The target was a DUF306 domain-containing protein from Odoribacteraceae.

Target sequence, which may be one domain of the protein: MKTILFLILIGLGVTACNSSRNIVKLTGVKWVLEKLDGKPLQMKENGNKVYIHFNDTEKRADGMAGCNRFFGGYELDGKTLKFSQMGSTRMACPDMEVESAFFKMLENTDRFEIKDHTLLLMNRNQVLAEFKSEPLKEK

Starting minibinder sequence: QPYRRSFKLRYGGEEPLEFELFPWSEEERRRGLSDEDVRLNFRSVARFYDIDPDDPEYQESLEEAIERARQ

Predicted starting complex, target first:
């Protein structure tokens, strides 16, 4: 009788099921700007979305900052993120203030965090911008 | 701005694309642009506009931009 009880207690599996990963990576994802300086993004019209995409192969970032496209280098070290050598096209756009604030945010960024489908670009403890990953679409 | 550089990219008989590089840090301003920096920036713009990298106007624009950046 006592011998069966010991076998049951020892047989408890080690099925620690926390191996699941659903963390979205920084690279290869289109990050659409949702908030800038803690405020929801407001565009004057149905303008282009503001987004950033990180290319891992070339260590380049690119996207839209209004109606102007932007590009530049980035360096990653753990959670440290720095942009460098940024540039943009030079079109006059309805939302130039948003573009200027977005580029200033990139300049001030020194780290990032990702939780679920949200990317935070930060300076030390301050969240500068919040992005949501765009779902992949065919074609 | 003394360190803002603008470039014109020509391709396929279209209106030239203008883009501008921003100085991000004091070190970047002092270092300037390498040939590779210019090539990477042109490649980024070419991807945005689906420009053929073998387009002769594109290649000429790239060579001009590299020469300007060396100044």
């Amino acid at each position: 009788m006592k011998t069966i009880l010991f076998l049951i207690l020892i047989g408890l599996g080690v099925t620690a099921c926390n191996s699941s990963r659903n963390i979205v990576k920084l690279t290869g994802v289109k990050w659409v700007l949702e908030k800038l300086d803690g405020k929801p993004l407001q565009m004057k019209e149905n303008g282009n979305k503001v987004y950033i995409h990180f290319n891992d192969t070339e260590k380049r970032a690119d996207g839209m900052a209004g109606c102007n496209r932007f590009f530049g280098g980035y360096e990653l070290d753990g959670k440290t993120l720095k942009f460098s050598q940024m540039g943009s096209t030079r079109m006059a756009c309805p939302d130039m203030e948003v573009e200027s604030a977005f580029f200033k945010m990139l300049e001030n960024t020194d780290r990032f965090e990702i939780k679920d489908h949200t990317l935070l670009l930060m300076n030390r403890n301050q969240v500068l911008a919040e992005f949501k990953s765009e779902p992949l679409k065919e074609k | 701005q003394p360190y803002r550089r603008s470039f014109k990219l020509r391709y396929g008989g279209e209106e030239p694309l203008e883009f501008e590089l921003f100085p991000w840090s004091e070190e970047e301003r002092r270092r300037g642009l390498s040939d590779e920096d210019v090539r990477l920036n042109f490649r980024s713009v070419a991807r945005f506009y689906d420009i053929d990298p073998d387009d002769p106007e594109y290649q000429e624009s790239l060579e001009e931009a590299i020469e300007r950046a060396r100044q």

All structures and binding effects described here were predicted by computation, and none was measured in a laboratory.

## Design 1: Glu18 and Phe19

The binder's second strand received two changes, Glu18 to Leu and Phe19 to Ser. Glu18 had made a backbone hydrogen bond with target Arg90, and Phe19 had rested against target Phe71.

The design ranked far worse than the starting sequence, which remained the parent. No reliable binding pose emerged. Serine has little of phenylalanine's hydrophobic bulk, so lost packing was a plausible cause, although the two changes were not separated.

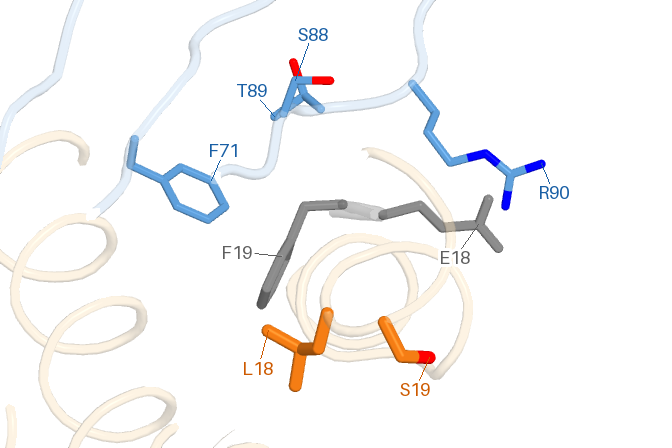
Glu18 to Leu and Phe19 to Ser laid onto the parent's pose, with old side chains gray, new ones orange, and target Phe71, Ser88, Thr89 and Arg90 blue. Each close-up shows one of several predicted models, with close polar atoms joined by dashes; a bond that most other predictions lack is treated as absent in the text.

## Design 2: Asn41 and Arg43

In the binder's second helix, the changes were Asn41 to Ser and Arg43 to Asn. Asn41 had hydrogen-bonded to target Arg60 and touched target Phe71, while Arg43 had formed a salt bridge with target Glu58.

Predicted binding improved, and this became the parent sequence. Ser41 kept only the Phe71 contact, and Asn43 just grazed Glu58. Binder Phe22 and Asp37 gained packing against target Met86 and Gln85, respectively, while binder Phe48 left target Gly63 and binder Tyr49 left target Arg69. The shorter side chains may have let the binder settle closer to the segment around Met86.

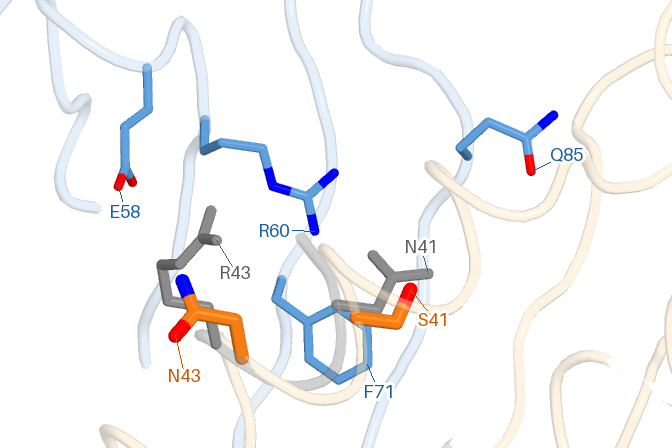
Asn41 to Ser and Arg43 to Asn, with target Glu58, Arg60, Phe71 and Gln85.

## Design 3: Ser44 and Val45

Ser44 to Trp and Val45 to Leu enlarged two residues of the same binder helix, both of which had lain against target Phe71.

This design scored below the parent sequence and was dropped. Trp44 reached target Asp62, Arg69 and Phe71, but Leu45 made no consistent contact, and binder Phe48 lost Asp62 and Phe71. The bulky indole probably competed for surface that Phe48 already covered.

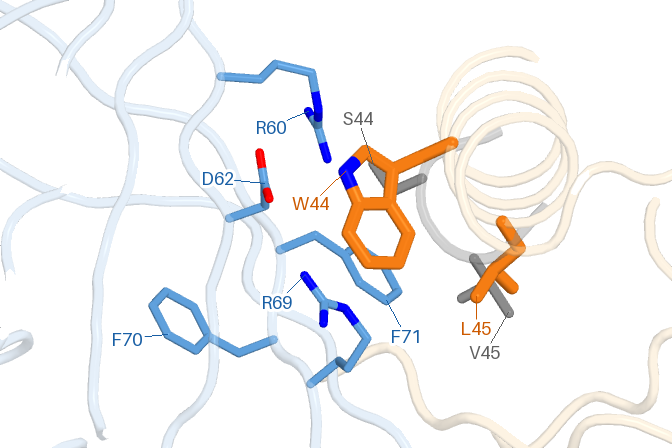
Ser44 to Trp and Val45 to Leu, near target Asp62, Arg69 and Phe71.

## Design 4: Phe22 and Phe48

Phe22 to Ile and Phe48 to Leu replaced two binder rings with aliphatic groups. Phe22, on the second strand, had bonded to the backbone of target Met86 and packed against target Met86, Gly87 and Phe103. Phe48, on the second helix, had covered target Asp62, Arg69, Phe70 and Phe71.

The pair ranked lower and was not kept. Ile22 retained the old contacts, whereas Leu48 lost Phe70 and Phe71. That suggested position 48 needed a broad ring to reach the target's aromatic residues, though Ile22 could also have contributed.

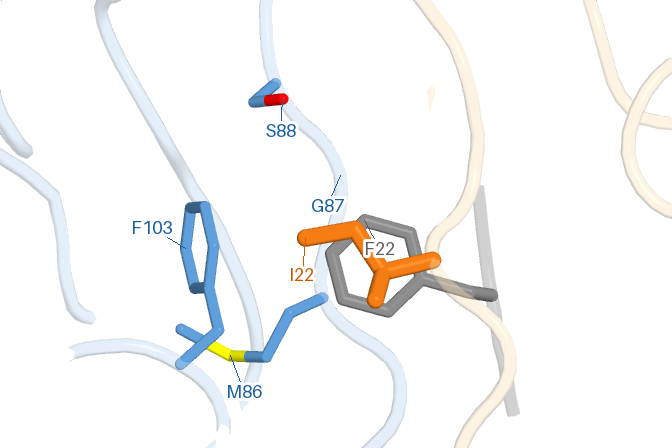
Phe22 to Ile, beside target Met86, Gly87, Ser88 and Phe103.

## Design 5: Glu18 and Ser44

Glu18 to Ser removed a negative charge from the binder's strand, and Ser44 to Glu added one to its helix. Glu18 had bonded to the backbone of target Arg90, and Ser44 had touched target Phe71.

Predicted binding was reduced, so the parent sequence stayed. Ser18 preserved the backbone bond. Glu44 kept Phe71 and formed a salt bridge with target Arg60, but sat near the negative target Asp62. Binder Asp37 lost its packing with target Gln85, and binder Arg47 its salt bridge with target Glu58. These costs, or the shorter residue at 18, may have outweighed the new charge pair.

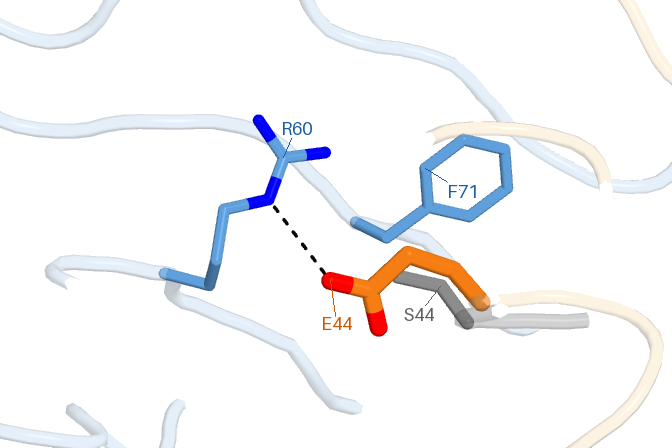
Ser44 to Glu, with target Arg60 and Phe71.

## Design 6: Leu21 and Phe22

Leu21 to Pro and Phe22 to Lys altered neighbors on the binder's second strand. Leu21 had contacted target Phe71, and Phe22 had paired with the backbone of target Met86 while reaching target Gly87 and Phe103.

The design scored far below the parent sequence and was discarded. It could not be placed on the target with confidence. Proline lacks a backbone NH and tends to distort strands, and lysine would bring charge to a hydrophobic patch, so either might have disrupted the pairing.

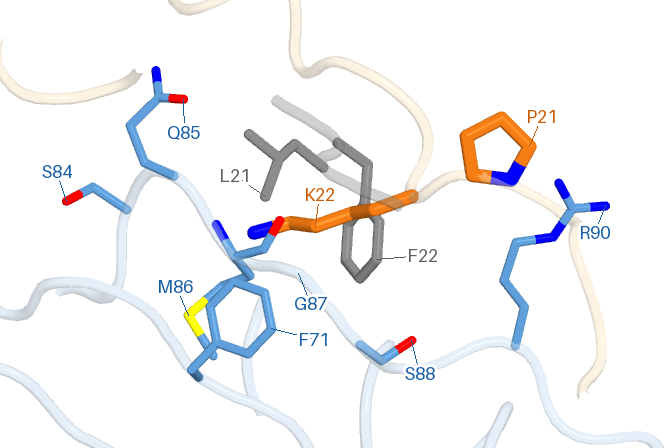
Leu21 to Pro and Phe22 to Lys laid onto the parent's pose, near target Phe71, Met86, Gly87 and Ser88.

## Design 7: Leu21 and Phe22 again

The same binder positions took Leu21 to Glu and Phe22 to Met, replacing the side chains that had met target Phe71 and target Met86, Gly87 and Phe103, respectively.

This was expected to be a weaker binder and was set aside. Glu21 only skimmed the target. Met22 held the backbone bond but no longer packed against Met86, and binder Asp37 gained a backbone hydrogen bond with target Gln85. The strand stayed paired, so poorer hydrophobic packing was the likely cost.

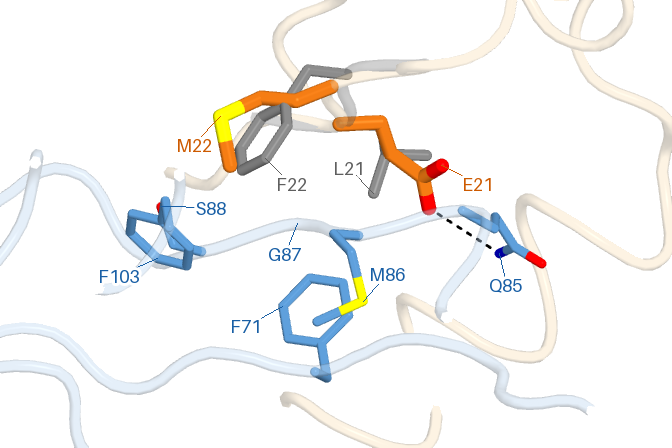
Leu21 to Glu and Phe22 to Met, with target Phe71, Gln85, Met86, Gly87 and Phe103.

## Design 8: Leu40 and Ser44

Leu40 to Arg and Ser44 to Glu put opposite charges one turn apart on the binder's second helix. Leu40 had leaned on target Arg60, and Ser44 on target Phe71.

The design ranked higher and became the parent sequence. Glu44 formed a salt bridge with Arg60 and kept Phe71, while Arg40 lay against Arg60 despite their shared charge. Binder Phe22 gained target Ser88, but binder Trp24 and Asp37 lost packing with target Ser84 and Gln85, respectively. Since Glu44 had also appeared in design 5, its value apparently depended on the accompanying change. Arg40 may have steadied it away from target Asp62.

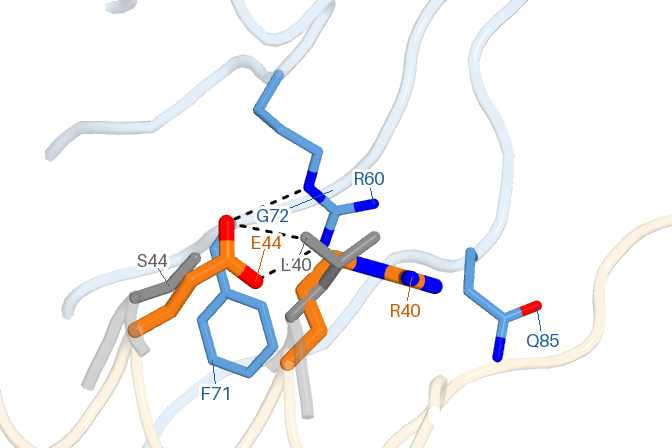
Leu40 to Arg and Ser44 to Glu, with target Arg60, Phe71, Gly72 and Gln85.

## Design 9: Pro23 and Ser25

Pro23 to Leu and Ser25 to Thr changed the binder loop on either side of Trp24. Neither old residue had made consistent contact with the target.

The result scored above the parent sequence, and both changes were carried forward. The new residues made no consistent contact either, so contacts did not explain the gain. An effect on loop shape was one possibility.

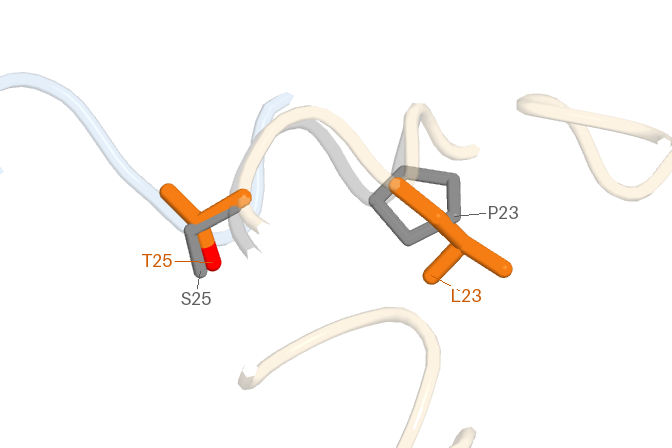
Pro23 to Leu and Ser25 to Thr, with no target residue near enough to be drawn.

## Design 10: Glu18 and Phe22

Glu18 to Ala and Phe22 to Thr shortened two side chains on the binder's strand. In the parent, Glu18 had both a backbone bond and a salt bridge with target Arg90, and Phe22 covered target Met86, Gly87, Ser88 and Phe103.

Predicted binding was greatly reduced, and neither change was kept. Ala18 lost Arg90 and only brushed target Thr89. Thr22 retained just the backbone bond to Met86. Binder Trp24 gained target Phe83, which apparently could not offset losses at both strand positions.

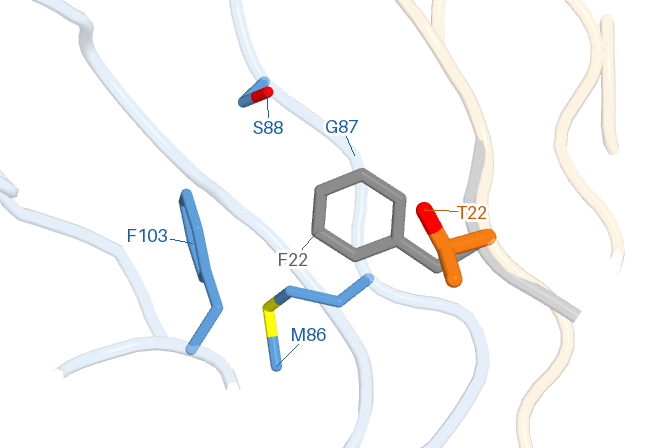
Phe22 to Thr, beside target Met86, Gly87, Ser88 and Phe103.

## Design 11: Trp24 and Phe48

Trp24 to Phe and Phe48 to Tyr exchanged aromatic side chains in the binder. Trp24 had nestled among target Met86, Phe103, Leu106 and Glu107, and Phe48 had touched target Arg69 and Phe71.

The design ranked worse, leaving the parent sequence in place. Phe24 traded Phe103 for target Phe83, and Tyr48 lost Phe71. Binder Pro2 gained contact with target Lys104 and Glu107, and binder Arg29 formed a salt bridge with Glu107. The original aromatic contacts seemed to matter more than these additions.

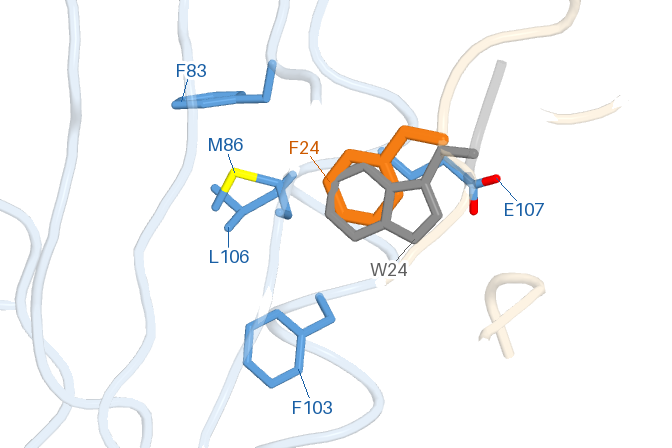
Trp24 to Phe, among target Phe83, Met86, Phe103, Leu106 and Glu107.

## Design 12: Asp37 and Tyr49

The binder's second helix took Asp37 to Glu and Tyr49 to His. Asp37 had hydrogen-bonded to target Gln85, while Tyr49 had only grazed target Thr89 and Met91.

This design ranked far lower and was dropped. With no dependable pose, contacts offered no explanation. The longer glutamate might have fitted poorly beside Gln85, or Tyr49 might have supported the binder's own fold.

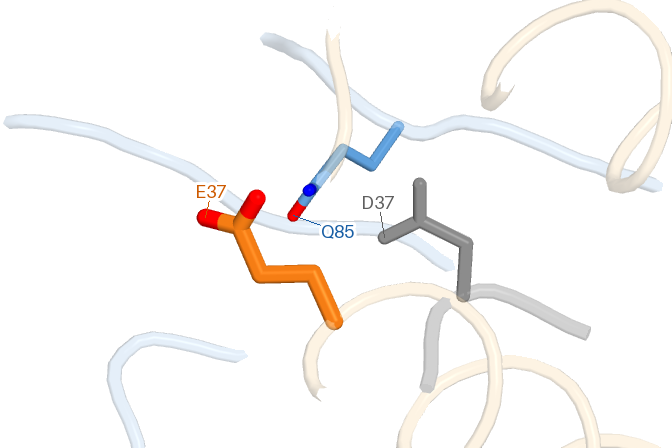
Asp37 to Glu laid onto the parent's pose, beside target Gln85.

## Design 13: Trp24 and Arg40

Trp24 to Leu was paired with Arg40 to Leu, which restored the starting residue at 40. Binder Trp24 had contacted target Met86, Phe103, Leu106 and Glu107, and binder Arg40 had lain along target Arg60.

The design was expected to be a much weaker binder and was not retained. Leu24 reached target Phe83 but lost Phe103 and Leu106, and Leu40 scarcely met Arg60. Binder Ser6 gained a hydrogen bond to target Arg90. Leucine was probably too small for the tryptophan site, though position 40 may have shared the cost.

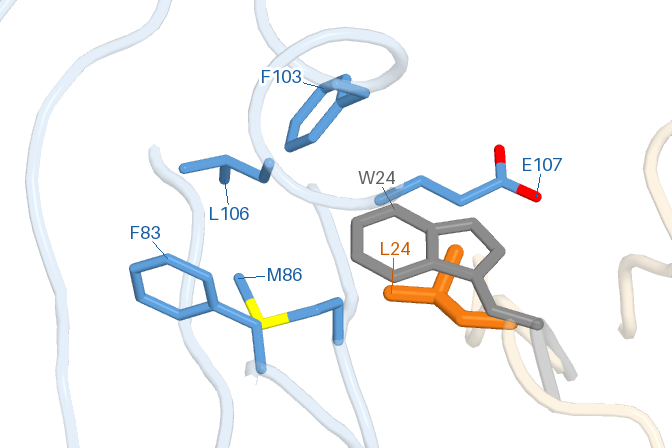
Trp24 to Leu, among target Phe83, Met86, Phe103, Leu106 and Glu107.

## Design 14: Trp24 and Ile66

Trp24 to Lys replaced the binder ring beside target Met86, Phe103, Leu106 and Glu107. Ile66 to Leu altered a residue in the binder's third helix that had no regular target contact.

The pair scored far below the parent sequence, which was kept. Lys24 made backbone-directed hydrogen bonds with target Phe83 and Glu107 but packed only against Glu107, and Leu66 stayed out of the interface. Binder Glu28 lost its bond to the backbone of target Gln85. The new polar contacts were likely poor compensation for the indole's hydrophobic surface.

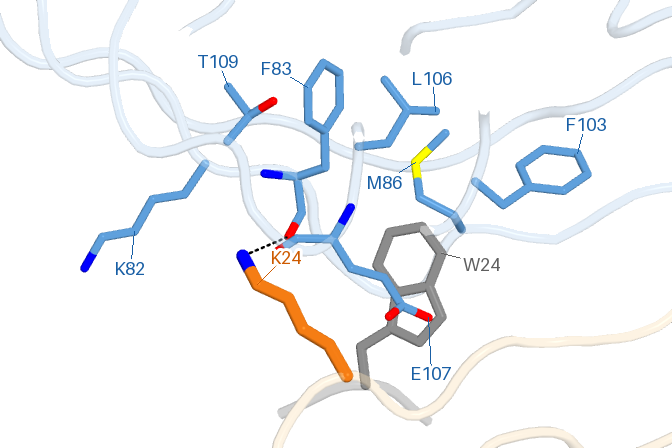
Trp24 to Lys, with target Phe83, Met86, Phe103, Leu106 and Glu107.

## Design 15: Glu18 and Tyr49

Glu18 to Asp shortened the binder residue that had both a backbone bond and a salt bridge with target Arg90. Tyr49 to Phe removed a hydroxyl from a binder ring that had lightly touched target Thr89 and Met91.

Predicted binding was sharply reduced, and the design was discarded. Asp18 still contacted Arg90 and bonded to its backbone, but lost the salt bridge. Phe49 merely brushed Thr89. Binder Leu21 lost target Phe71, and binder Asp37 its bond to target Gln85. Glutamate's reach probably mattered, and the tyrosine hydroxyl may have too.

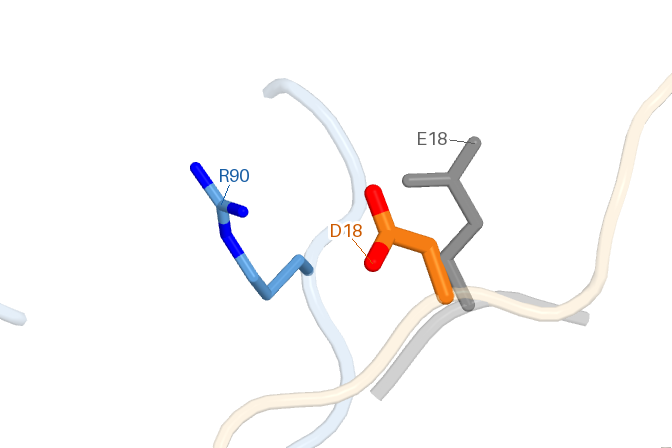
Glu18 to Asp, beside target Arg90.

## Design 16: Glu18 and Trp24

The binder changes were Glu18 to His and Trp24 to Arg. Glu18 had paired its charge with target Arg90, and Trp24 had sat against target Met86, Phe103, Leu106 and Glu107.

The design ranked much worse and was set aside. His18 kept the backbone bond and touched Arg90 without a salt bridge. Arg24 formed one with Glu107 but left the hydrophobic residues, suggesting that a charge pair could not substitute for filling that site.

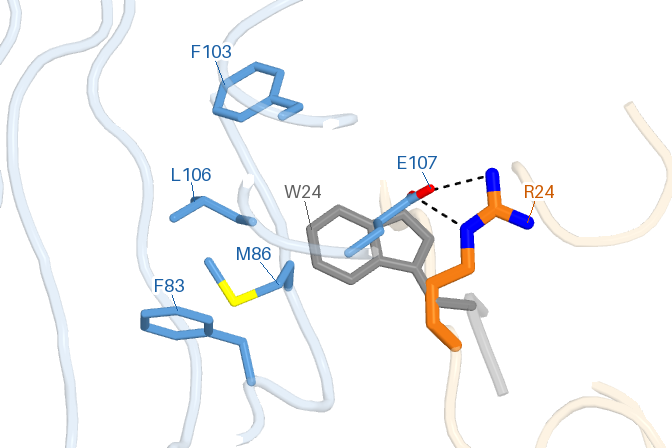
Trp24 to Arg, among target Phe83, Met86, Phe103, Leu106 and Glu107.

## Design 17: Trp24 and Arg40 again

Trp24 to Lys was combined with Arg40 to Ser. The old binder side chains had occupied the site around target Phe103 and Leu106 and rested on target Arg60, respectively.

It ranked far lower than the parent sequence and was not kept. No trustworthy pose was found. Removing the large loop ring along with a helix contact may have left too little to hold the binder in place.

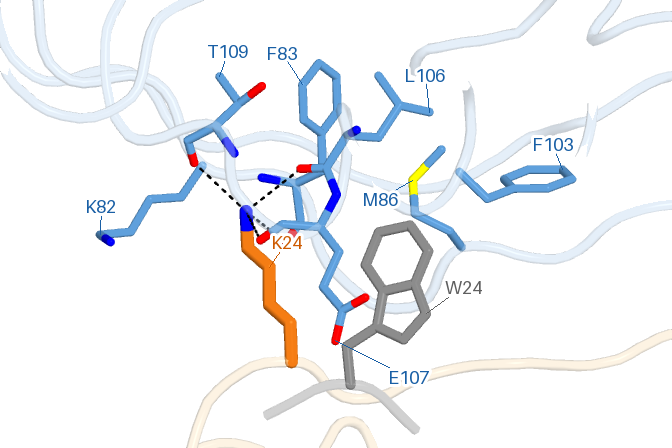
Trp24 to Lys, near target Lys82, Phe83, Met86, Phe103, Leu106 and Glu107.

## Design 18: Glu18 and Phe48

Glu18 to Tyr and Phe48 to Asp put a ring on the binder's strand and an acid on its helix. Glu18 had formed the salt bridge with target Arg90, and Phe48 had covered target Arg69 and Phe71.

A much weaker binder was expected, and the parent sequence stayed. Tyr18 held only the backbone bond, while Asp48 formed a salt bridge with Arg69. The binder shifted, its Asp37 losing target Gln85 and its Glu44 losing target Phe71. Losing the ring beside Phe71 may have unseated the helix.

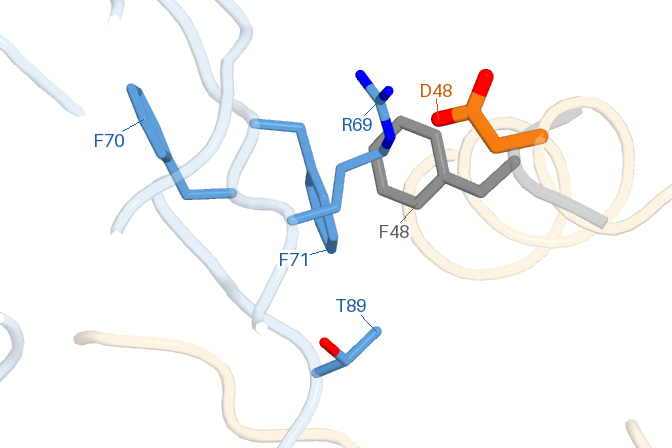
Phe48 to Asp, with target Arg69, Phe70, Phe71 and Thr89.

## Design 19: Phe19 and Phe48

Phe19 to Met and Phe48 to Arg replaced two binder rings that had met target Phe71. Phe48 had also touched target Arg69.

The design scored far below the parent sequence and was dropped. Its pose was too uncertain to assign contacts. Lost aromatic packing was a likely cause, perhaps compounded by repulsion between binder Arg48 and target Arg69.

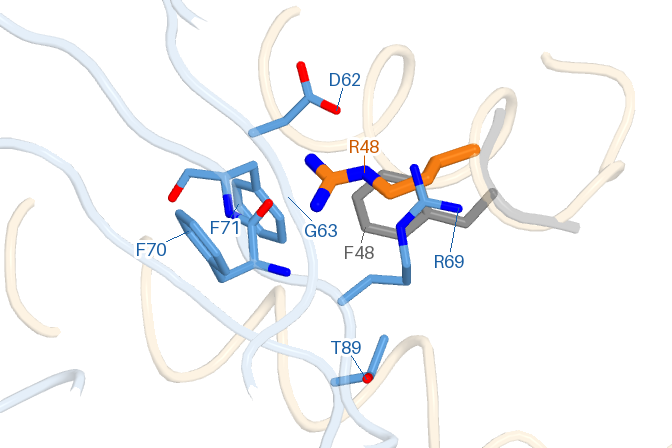
Phe48 to Arg laid onto the parent's pose, near target Asp62, Arg69, Phe70 and Phe71.

## What the predictions favored

Design 9 was the best overall and ranked far better than the start, with a confidently predicted interface. It carried Pro23 to Leu, Ser25 to Thr, Leu40 to Arg, Asn41 to Ser, Arg43 to Asn and Ser44 to Glu.

Final sequence: QPYRRSFKLRYGGEEPLEFELFLWTEEERRRGLSDEDVRRSFNEVARFYDIDPDDPEYQESLEEAIERARQ

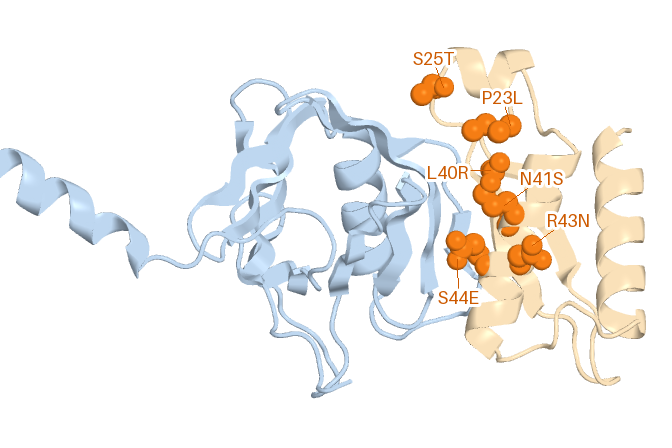
The final complex, with the target pale blue, the binder pale orange and side chains that differ from the start as orange spheres.

The predictions favored a binder strand whose Glu18, Glu20 and Phe22 paired with the backbone of target Arg90, Ser88 and Met86, with both glutamates also forming salt bridges to Arg90. Binder Phe22 and Trp24 supplied large rings for the site around target Met86, Phe103 and Leu106. Binder Phe19, Leu21, Val45 and Phe48 gathered hydrophobic surface around target Phe71.

On the binder's second helix, the favored pattern was Asp37 beside target Gln85, a small Ser41 with Asn43, and Arg40 with Glu44, although the salt bridge from Glu44 to target Arg60 was not seen in the final model. Leu23 with Thr25 was favored in the binder's loop, for unclear reasons.

Because changes came in pairs, each single-position preference remained an inference. Taken together, the predictions favored keeping the binder's rings, including Tyr49, and the length and charge of Glu18. They argued against proline in the pairing strand, added bulk at 44 and 45 together, and charged side chains at 21, 22, 24 or 48, even where these offered a new salt bridge.